The target is an acidic phospholipase A2 PLA-1-like protein from Apodinae.

Target sequence: MNSLLAFLVLFAWGLSPAPGSLWNLHEMITKVTGRNALLYYSFYGCYCGMGGRGQPKDPTDKCCQLHDTCYNNLIRYSCNAKMKNYHYSWSGGSPSCQKDNLCGKFSCECDRSLALCLKRNLGSYSKRYRFYPKHQCQ

Starting minibinder: QDDLEQELKDLLKTLKMALEQMEEYMKEAEEVKKEMAAGHHSKELEKKLKEIKEKMVMLKMMLPMILQQIAKATKKLNQ

Backbone model:
């Protein structure tokens, strides 16, 4: 791919607005775990980041599987949690979901549960799953 | 400085993973489209294509975040 074409593709992608929910999730996980969420959880195992299928590789991956299920439950009530901006506050090292409409409240609770689950399982986090090829998930 | 260099290496690997996953989704979407065009149009295929497209949209949103962090790390290394 020539340099001009690569630049045009990156430029087009760079102009796409990131939803507030994605920034909320990234910030919450990073603050709760102390780890850059983009680096540590974007491609972890079979479910973290771009989740999909198979057996979760470990307890960290299980947290992400449960989060995918949490989001899917909200779709049944016409709530697209991936795109829903919400508000949360930070107190005592723990996120607290603020007053919001039901979709925003539940989306925040899904993300809060994930962040706390990831923190509880930091001890078993495995670098071998950090950049896991998803085609190996069965 | 060594921590920043490792962070940049990890960010570049994250970018590589995102681009490879996008290519895989594009190929998967094309296979589903070919199956639908061959007369196998069904509710299951439409759902699968929709799910692939949603994952591709998520990757498109992640890419600017990755690139922003790469730019930030590169800038810090030059200070």
């Amino acid at each position: 791919m020539n340099s001009l074409l690569a630049f045009l593709v990156l430029f087009a992608w760079g102009l796409s607005p990131a939803p507030g929910s994605l920034w909320n999730l990234h910030e919450m996980i990073t603050k709760v775990t102390g780890r850059n969420a983009l680096l540590y959880y974007s491609f972890y195992g079979c479910y973290c980041g771009m989740g999909g299928r198979g057996q979760p590789k470990d307890p960290t991956d299980k947290c992400c599987q449960l989060h995918d299920t949490c989001y899917n439950n909200l779709i049944r009530y016409s709530c697209n949690a991936k795109m829903k901006n919400y508000h949360y506050s930070w107190s005592g090292g723990s996120p607290s979901c603020q007053k919001d409409n039901l979709c925003g409240k539940f989306s925040c609770e899904c993300d809060r549960s994930l962040a706390l689950c990831l923190k509880r399982n930091l001890g078993s986090y495995s670098k071998r799953y950090r950049f896991y090829p998803k085609h190996q998930c069965q | 400085q060594d921590d920043l260099e490792q962070e940049l290496k990890d960010l570049l690997k994250t970018l590589k993973m995102a681009l490879e996953q996008m290519e895989e989704y594009m190929k998967e979407a094309e296979e589903v489209k070919k199956e639908m065009a061959a007369g196998h149009h069904s509710k299951e295929l439409e759902k699968k294509l929709k799910e692939i497209k949603e994952k591709m949209v998520m990757l498109k949103m992640m890419l600017p975040m990755i690139l922003q962090q790469i730019a930030k790390a590169t800038k810090k290394l030059n200070q």

Every structure and binding effect here is a computed prediction, not a measurement.

## Trial 1

The binder swaps are E to W at position 7, Q to N at 21 and L to K at 59. E7 and Q21 only graze the target, while L59 rests on its F43 and M50. Predicted association is disfavored relative to the starting design. K59 trades that packing for a hydrogen bond to the target's G49 backbone, possibly a poor exchange.

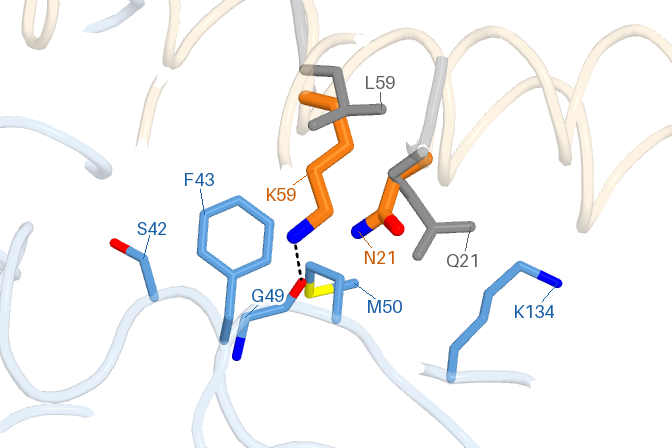
L to K at 59 and Q to N at 21, old side chains gray and new orange, with target F43, G49 and M50 in blue. In every panel, a dashed line is a polar contact in that particular model; the text follows the consensus of the predictions, so the two can differ.

## Trial 2

Next come L to R at position 59, P to Y at 64 and Q to K at 69. L59 contacts target F43 and M50, P64 grazes W13 and S16, and Q69 hydrogen-bonds to H26 and N36. Versus the current lead, still the starting design, this is predicted to be a far weaker binder. It cannot be placed reliably, so contacts offer no explanation.

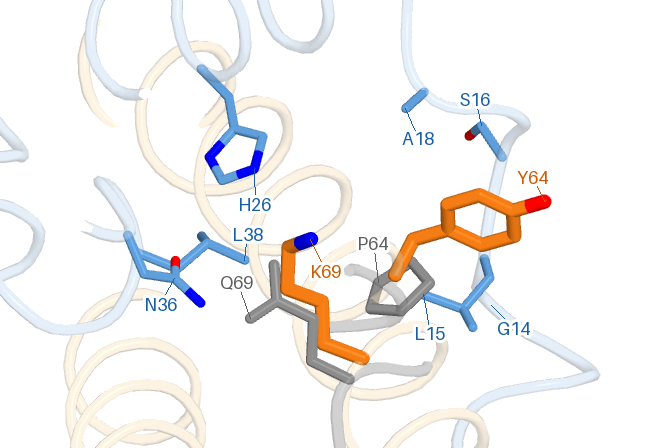
Q to K at 69 and P to Y at 64, with target S16, H26 and N36.

## Trial 3

This trial swaps E to R at position 7, L to R at 19 and L to A at 63. E7 brushes target L39, and both leucines lean on target W13. The modelled interface binds about as well. Both replacements give up packing against W13, suggesting those contacts contribute little.

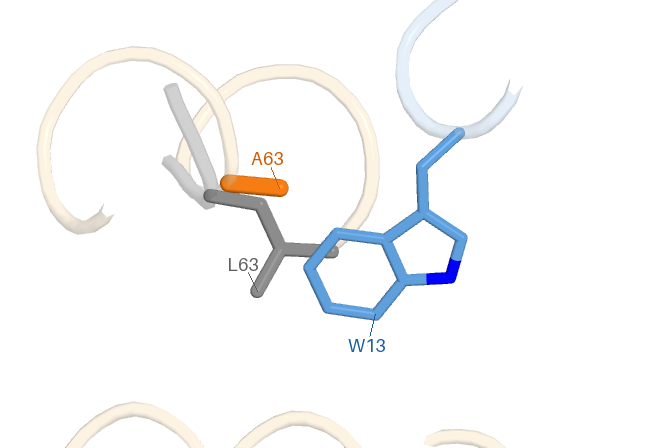
L to A at 63, with target W13.

## Trial 4

The swaps are E to V at position 24, K to E at 60 and L to V at 67. E24 has no lasting partner, K60 meets target W13, and L67 grazes target L10. This set leaves the predicted interaction essentially alone. None of the replacements holds a contact, so W13 again looks dispensable.

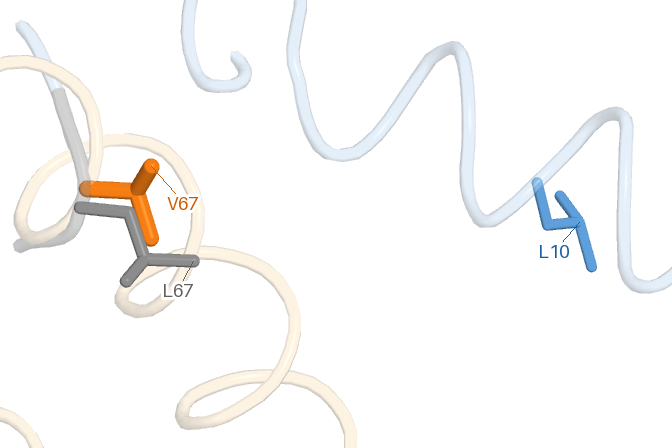
L to V at 67, with target L10.

## Trial 5

Here it is L to F at position 59, L to A at 63 and I to F at 66. L59 sits against target F43 and M50, L63 against W13, and I66 against L38. Computed association is disfavored relative to the current lead. F66 keeps its partner, but F59 only skims M50, A63 touches nothing steadily, and binder M62 loses F43. The rings may fit poorly.

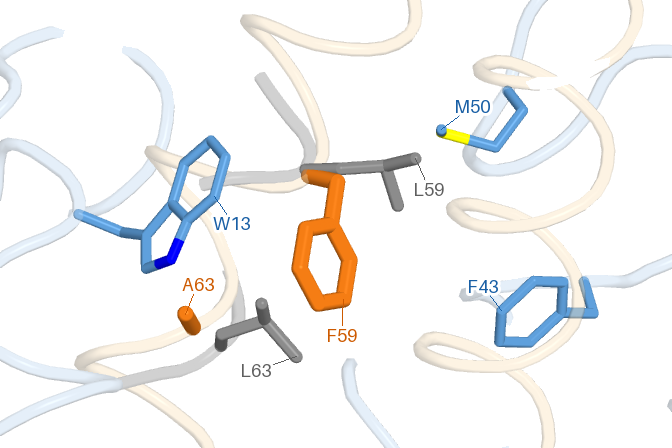
L to F at 59 and L to A at 63, with target W13, F43 and M50.

## Trial 6

The binder takes T to Y at position 14, L to S at 63 and M to S at 65. T14 touches target F43, L63 touches W13, and M65 spans L22, W23 and H26. Versus the current lead, it is expected to bind far more weakly. Y14 adds contacts, but S65 abandons methionine's partners and binder Q69 loses its bond to H26. Serine is probably too small and polar for that patch.

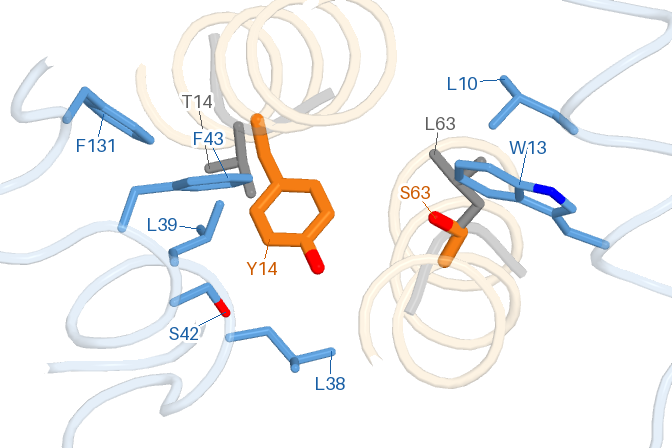
T to Y at 14 and L to S at 63, with target W13, L38, S42 and F43.

## Trial 7

This set is K to G at position 27, K to Q at 50 and L to I at 63. Only L63 has a steady partner, target W13. The predicted interface binds much the same. I63 lets go of W13, further suggesting that contact is optional.

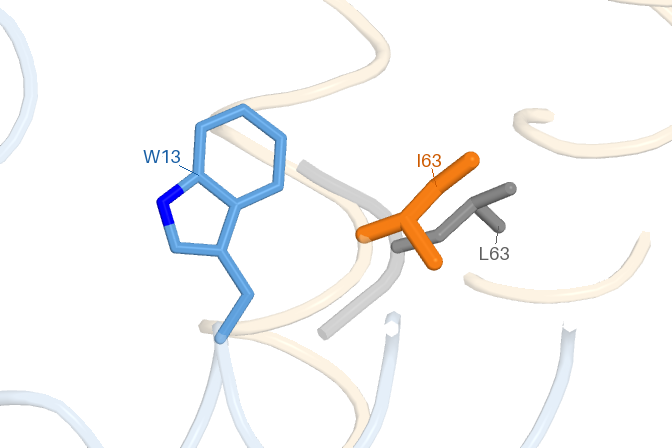
L to I at 63, with target W13.

## Trial 8

The swaps are D to E at position 10, K to R at 13 and E to L at 24. D10 salt-bridges target R130 and touches L39, K13 lies on target F131, and E24 is free. The modelled interaction is about unchanged. So are the contacts, probably because both interface swaps preserve charge.

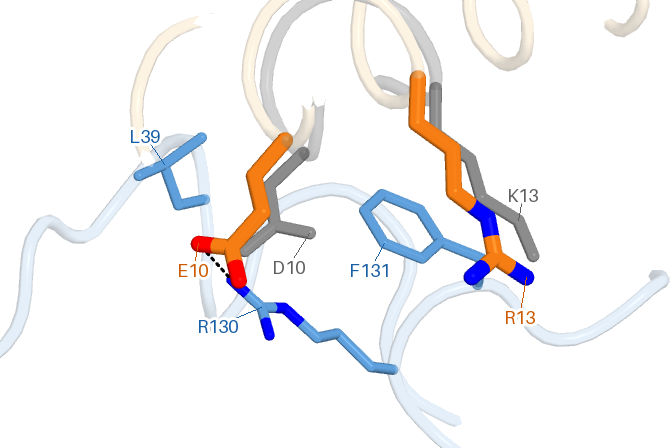
D to E at 10 and K to R at 13, with target L39, R130 and F131.

## Trial 9

The binder's second helix takes E to D at position 54, K to N at 55 and M to Q at 61. E54 is free, K55 skims target M50 to G52, and M61 touches target P19 and M83. Predicted association is favored, and this becomes the current lead.

The binder shifts, and all three replacements hydrogen-bond to the target: D54 to N80, N55 to K82, and Q61 to the L22 and K82 backbones. Matching these polar groups plausibly helps, though no single swap can take the credit.

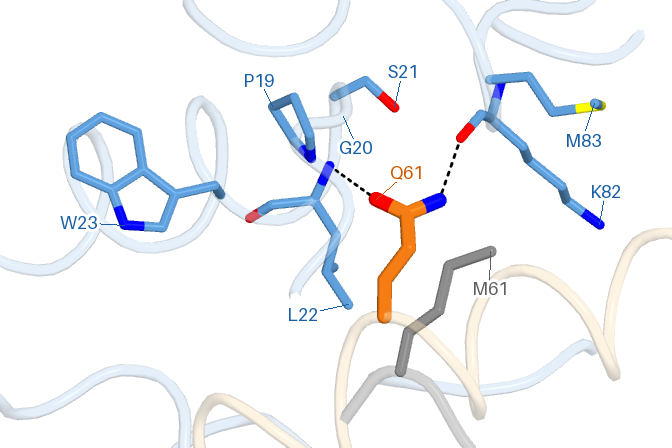
M to Q at 61, with target P19, L22, K82 and M83.

## Trial 10

Next are E to D at position 51, M to L at 58 and L to T at 59. In the current lead E51 is free, M58 touches target K82, and L59 touches target M50. The variant is predicted to be the stronger binder, and all three swaps carry forward.

L58 nestles against target M50, K82 and M83, while D51 and T59 make only glancing contact. Branched leucine may fill this largely nonpolar spot better, making up for lighter packing at 59.

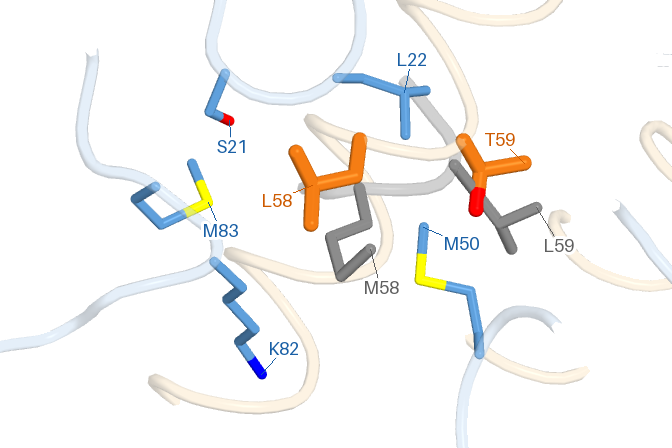
M to L at 58 and L to T at 59, with target M50, K82 and M83.

## Trial 11

This trial swaps Y to R at position 25, M to F at 65 and I to F at 66. Y25 grazes target M50, M65 spans W23, H26 and L38, and I66 shares L38. The modelled interface binds far worse. Both rings keep those partners, but binder L58, Q61 and M62 each lose packing, so rigid bulk may unseat the helix.

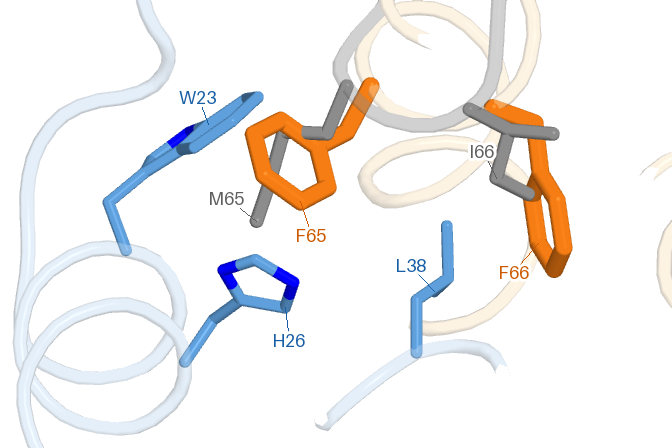
M to F at 65 and I to F at 66, with target W23, H26 and L38.

## Trial 12

Here it is K to I at position 13, A to R at 37 and M to L at 62. K13 touches target F131, A37 is free, and M62 touches target F43. The set leaves predicted binding roughly alone. The binder shifts, I13 keeps F131, and L62 moves to target L22, perhaps an even trade of hydrophobic contacts.

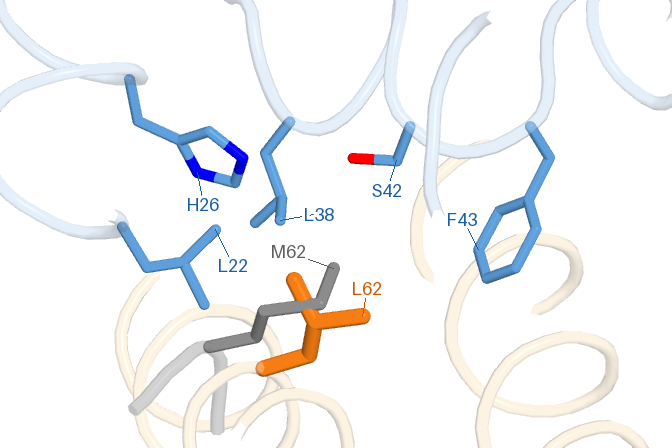
M to L at 62, with target L22 and F43.

## Trial 13

The swaps are L to Y at position 19, Q to I at 21 and D to M at 54. L19 grazes target L4, Q21 meets M50, and D54 bonds to N80 and touches M83. Computed association is strongly disfavored. M54 lies against target K82 and M83, but the binder shifts and positions 54 and 55 lose their hydrogen bonds. Packing apparently cannot replace them.

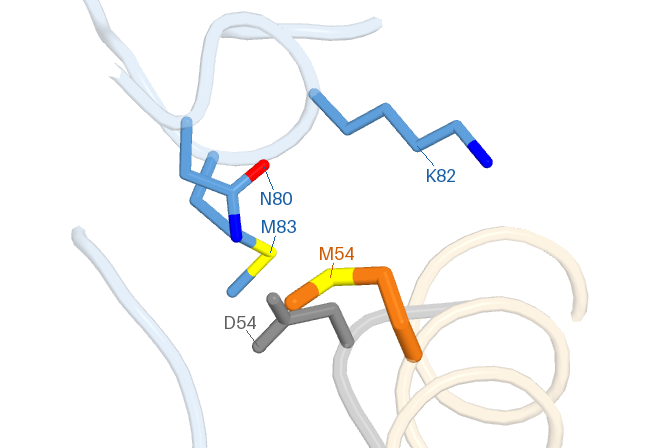
D to M at 54, with target N80, K82 and M83.

## Trial 14

Next come K to F at position 13, E to Y at 23 and D to F at 51. K13 rests on target F131, E23 is free, and D51 grazes target K82. Versus the current lead, this is the weaker predicted binder. F51 reaches target G51 to R53 and the binder shifts, which may be what separates its D54 from N80 and M83.

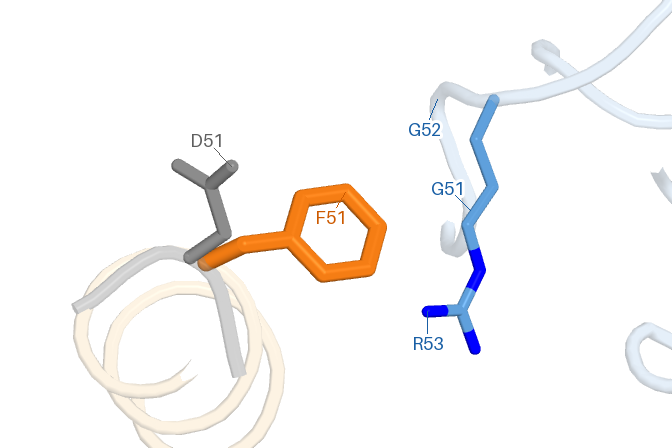
D to F at 51, with target G51, G52 and R53, the old binder overlaid on the new pose.

## Trial 15

The binder takes T to L at position 14, N to D at 55 and L to K at 58. T14 touches target F43, N55 bonds to K82, and L58 contacts M50, K82 and M83. The modelled interface binds worse. L14 packs more widely, and D55 and K58 salt-bridge target R53 and D68 respectively. But the binder shifts and its D54 loses its partners, which may outweigh those gains.

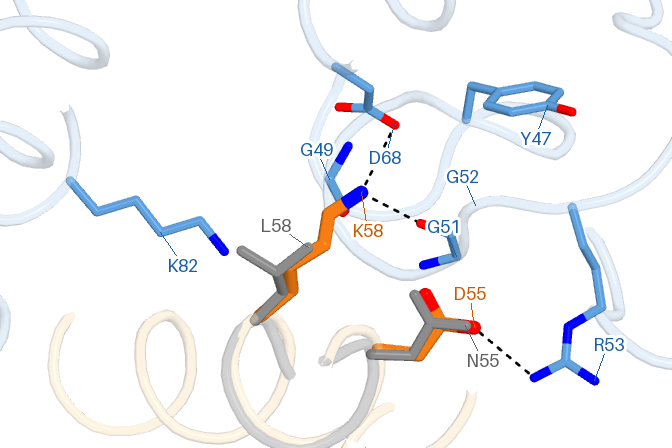
L to K at 58 and N to D at 55, with target R53 and D68, the old binder overlaid on the new pose.

## Trial 16

This set is A to L at position 18, L to A at 58 and I to A at 66. A18 skims target F43, L58 contacts M50, K82 and M83, and I66 meets L38. It weakens the predicted interaction. L18 gains F43 while binder T14 and M62 lose it. A58 keeps only M50 and A66 hardly reaches L38, so alanine is probably too short.

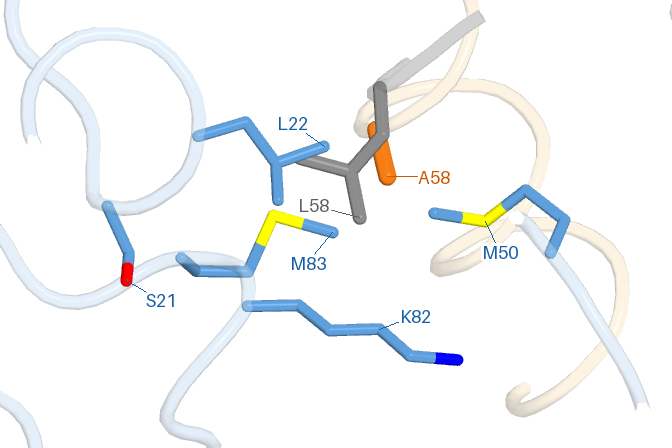
L to A at 58, with target M50, K82 and M83.

## Trial 17

The swaps are A to R at position 18, E to D at 23 and L to K at 67. A18 skims target F43, E23 is free, and L67 rests on target A12. Predicted association is strongly disfavored. K67 loses A12, and R18 takes up F43 as binder T14 and M62 again lose it. Bulk at 18 may crowd them out.

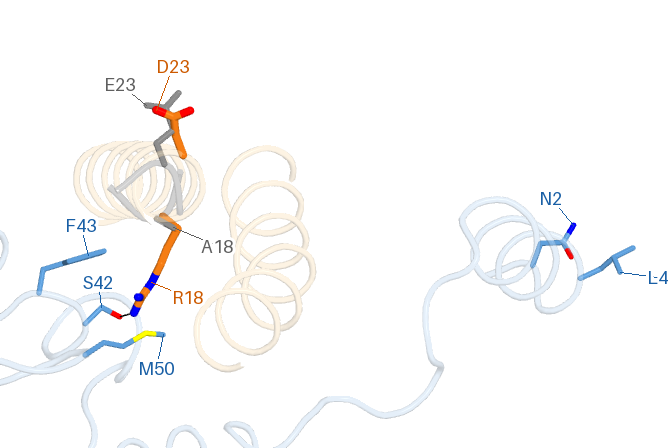
A to R at 18 and E to D at 23, with target S42, F43 and M50.

## Trial 18

Here it is D to R at position 10, L to Q at 19 and Q to R at 69. D10 salt-bridges target R130 and touches F131, L19 grazes L4, and Q69 bonds to N36. Versus the current lead, it is expected to be a far weaker binder. No reliable placement emerges, so repulsion between binder R10 and target R130 is only a guess.

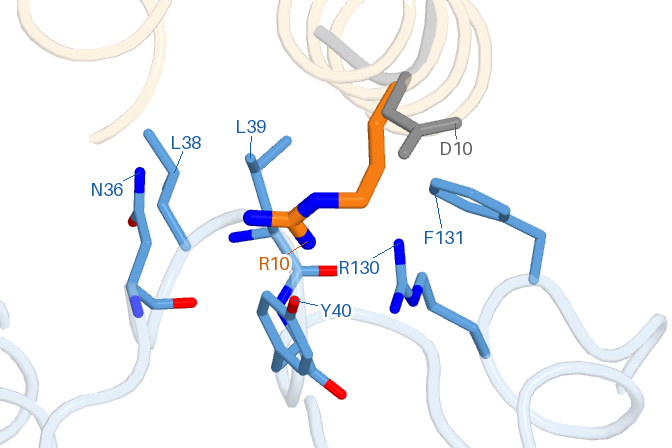
D to R at 10, with target R130 and F131, the variant overlaid on the earlier pose.

## What the predictions favor

The best predicted design comes from trial 10 and includes the swaps from trial 9: QDDLEQELKDLLKTLKMALEQMEEYMKEAEEVKKEMAAGHHSKELEKKLKDIKDNMVLTKQMLPMILQQIAKATKKLNQ

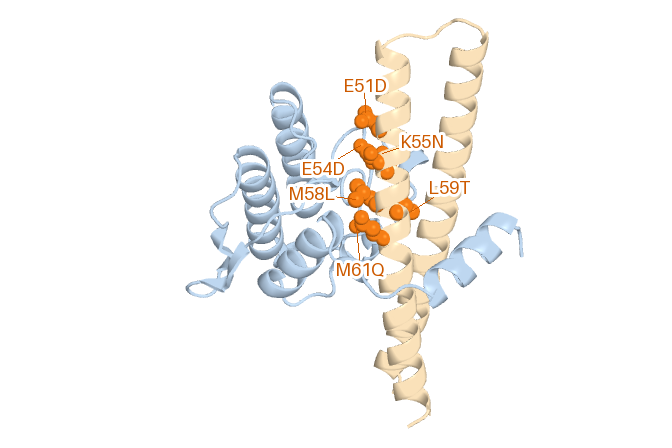
The final complex, target pale blue and binder pale orange, with side chains changed from the start as orange spheres.

The predictions favor nonaromatic hydrophobic side chains along the binder's second helix: L58 against target M50, K82 and M83, methionine or leucine at 62, M65 across target W23, H26 and L38, and I66 on L38. On the first helix, T14 and M17 cover target F43, with a small residue at 18 leaving them room.

Around that core they favor polar partners: an acid at 10 for target R130, D54 and N55 for target N80 and K82, Q61 beside target L22, and Q69 for target N36.

Because the swaps come in groups, the cautions are inferences: avoid bulk at 18, aromatic or positive residues at 59, rings or very small residues at 65 and 66, positive charge at 10 or 69, and new contacts that pull binder D54 away from target N80.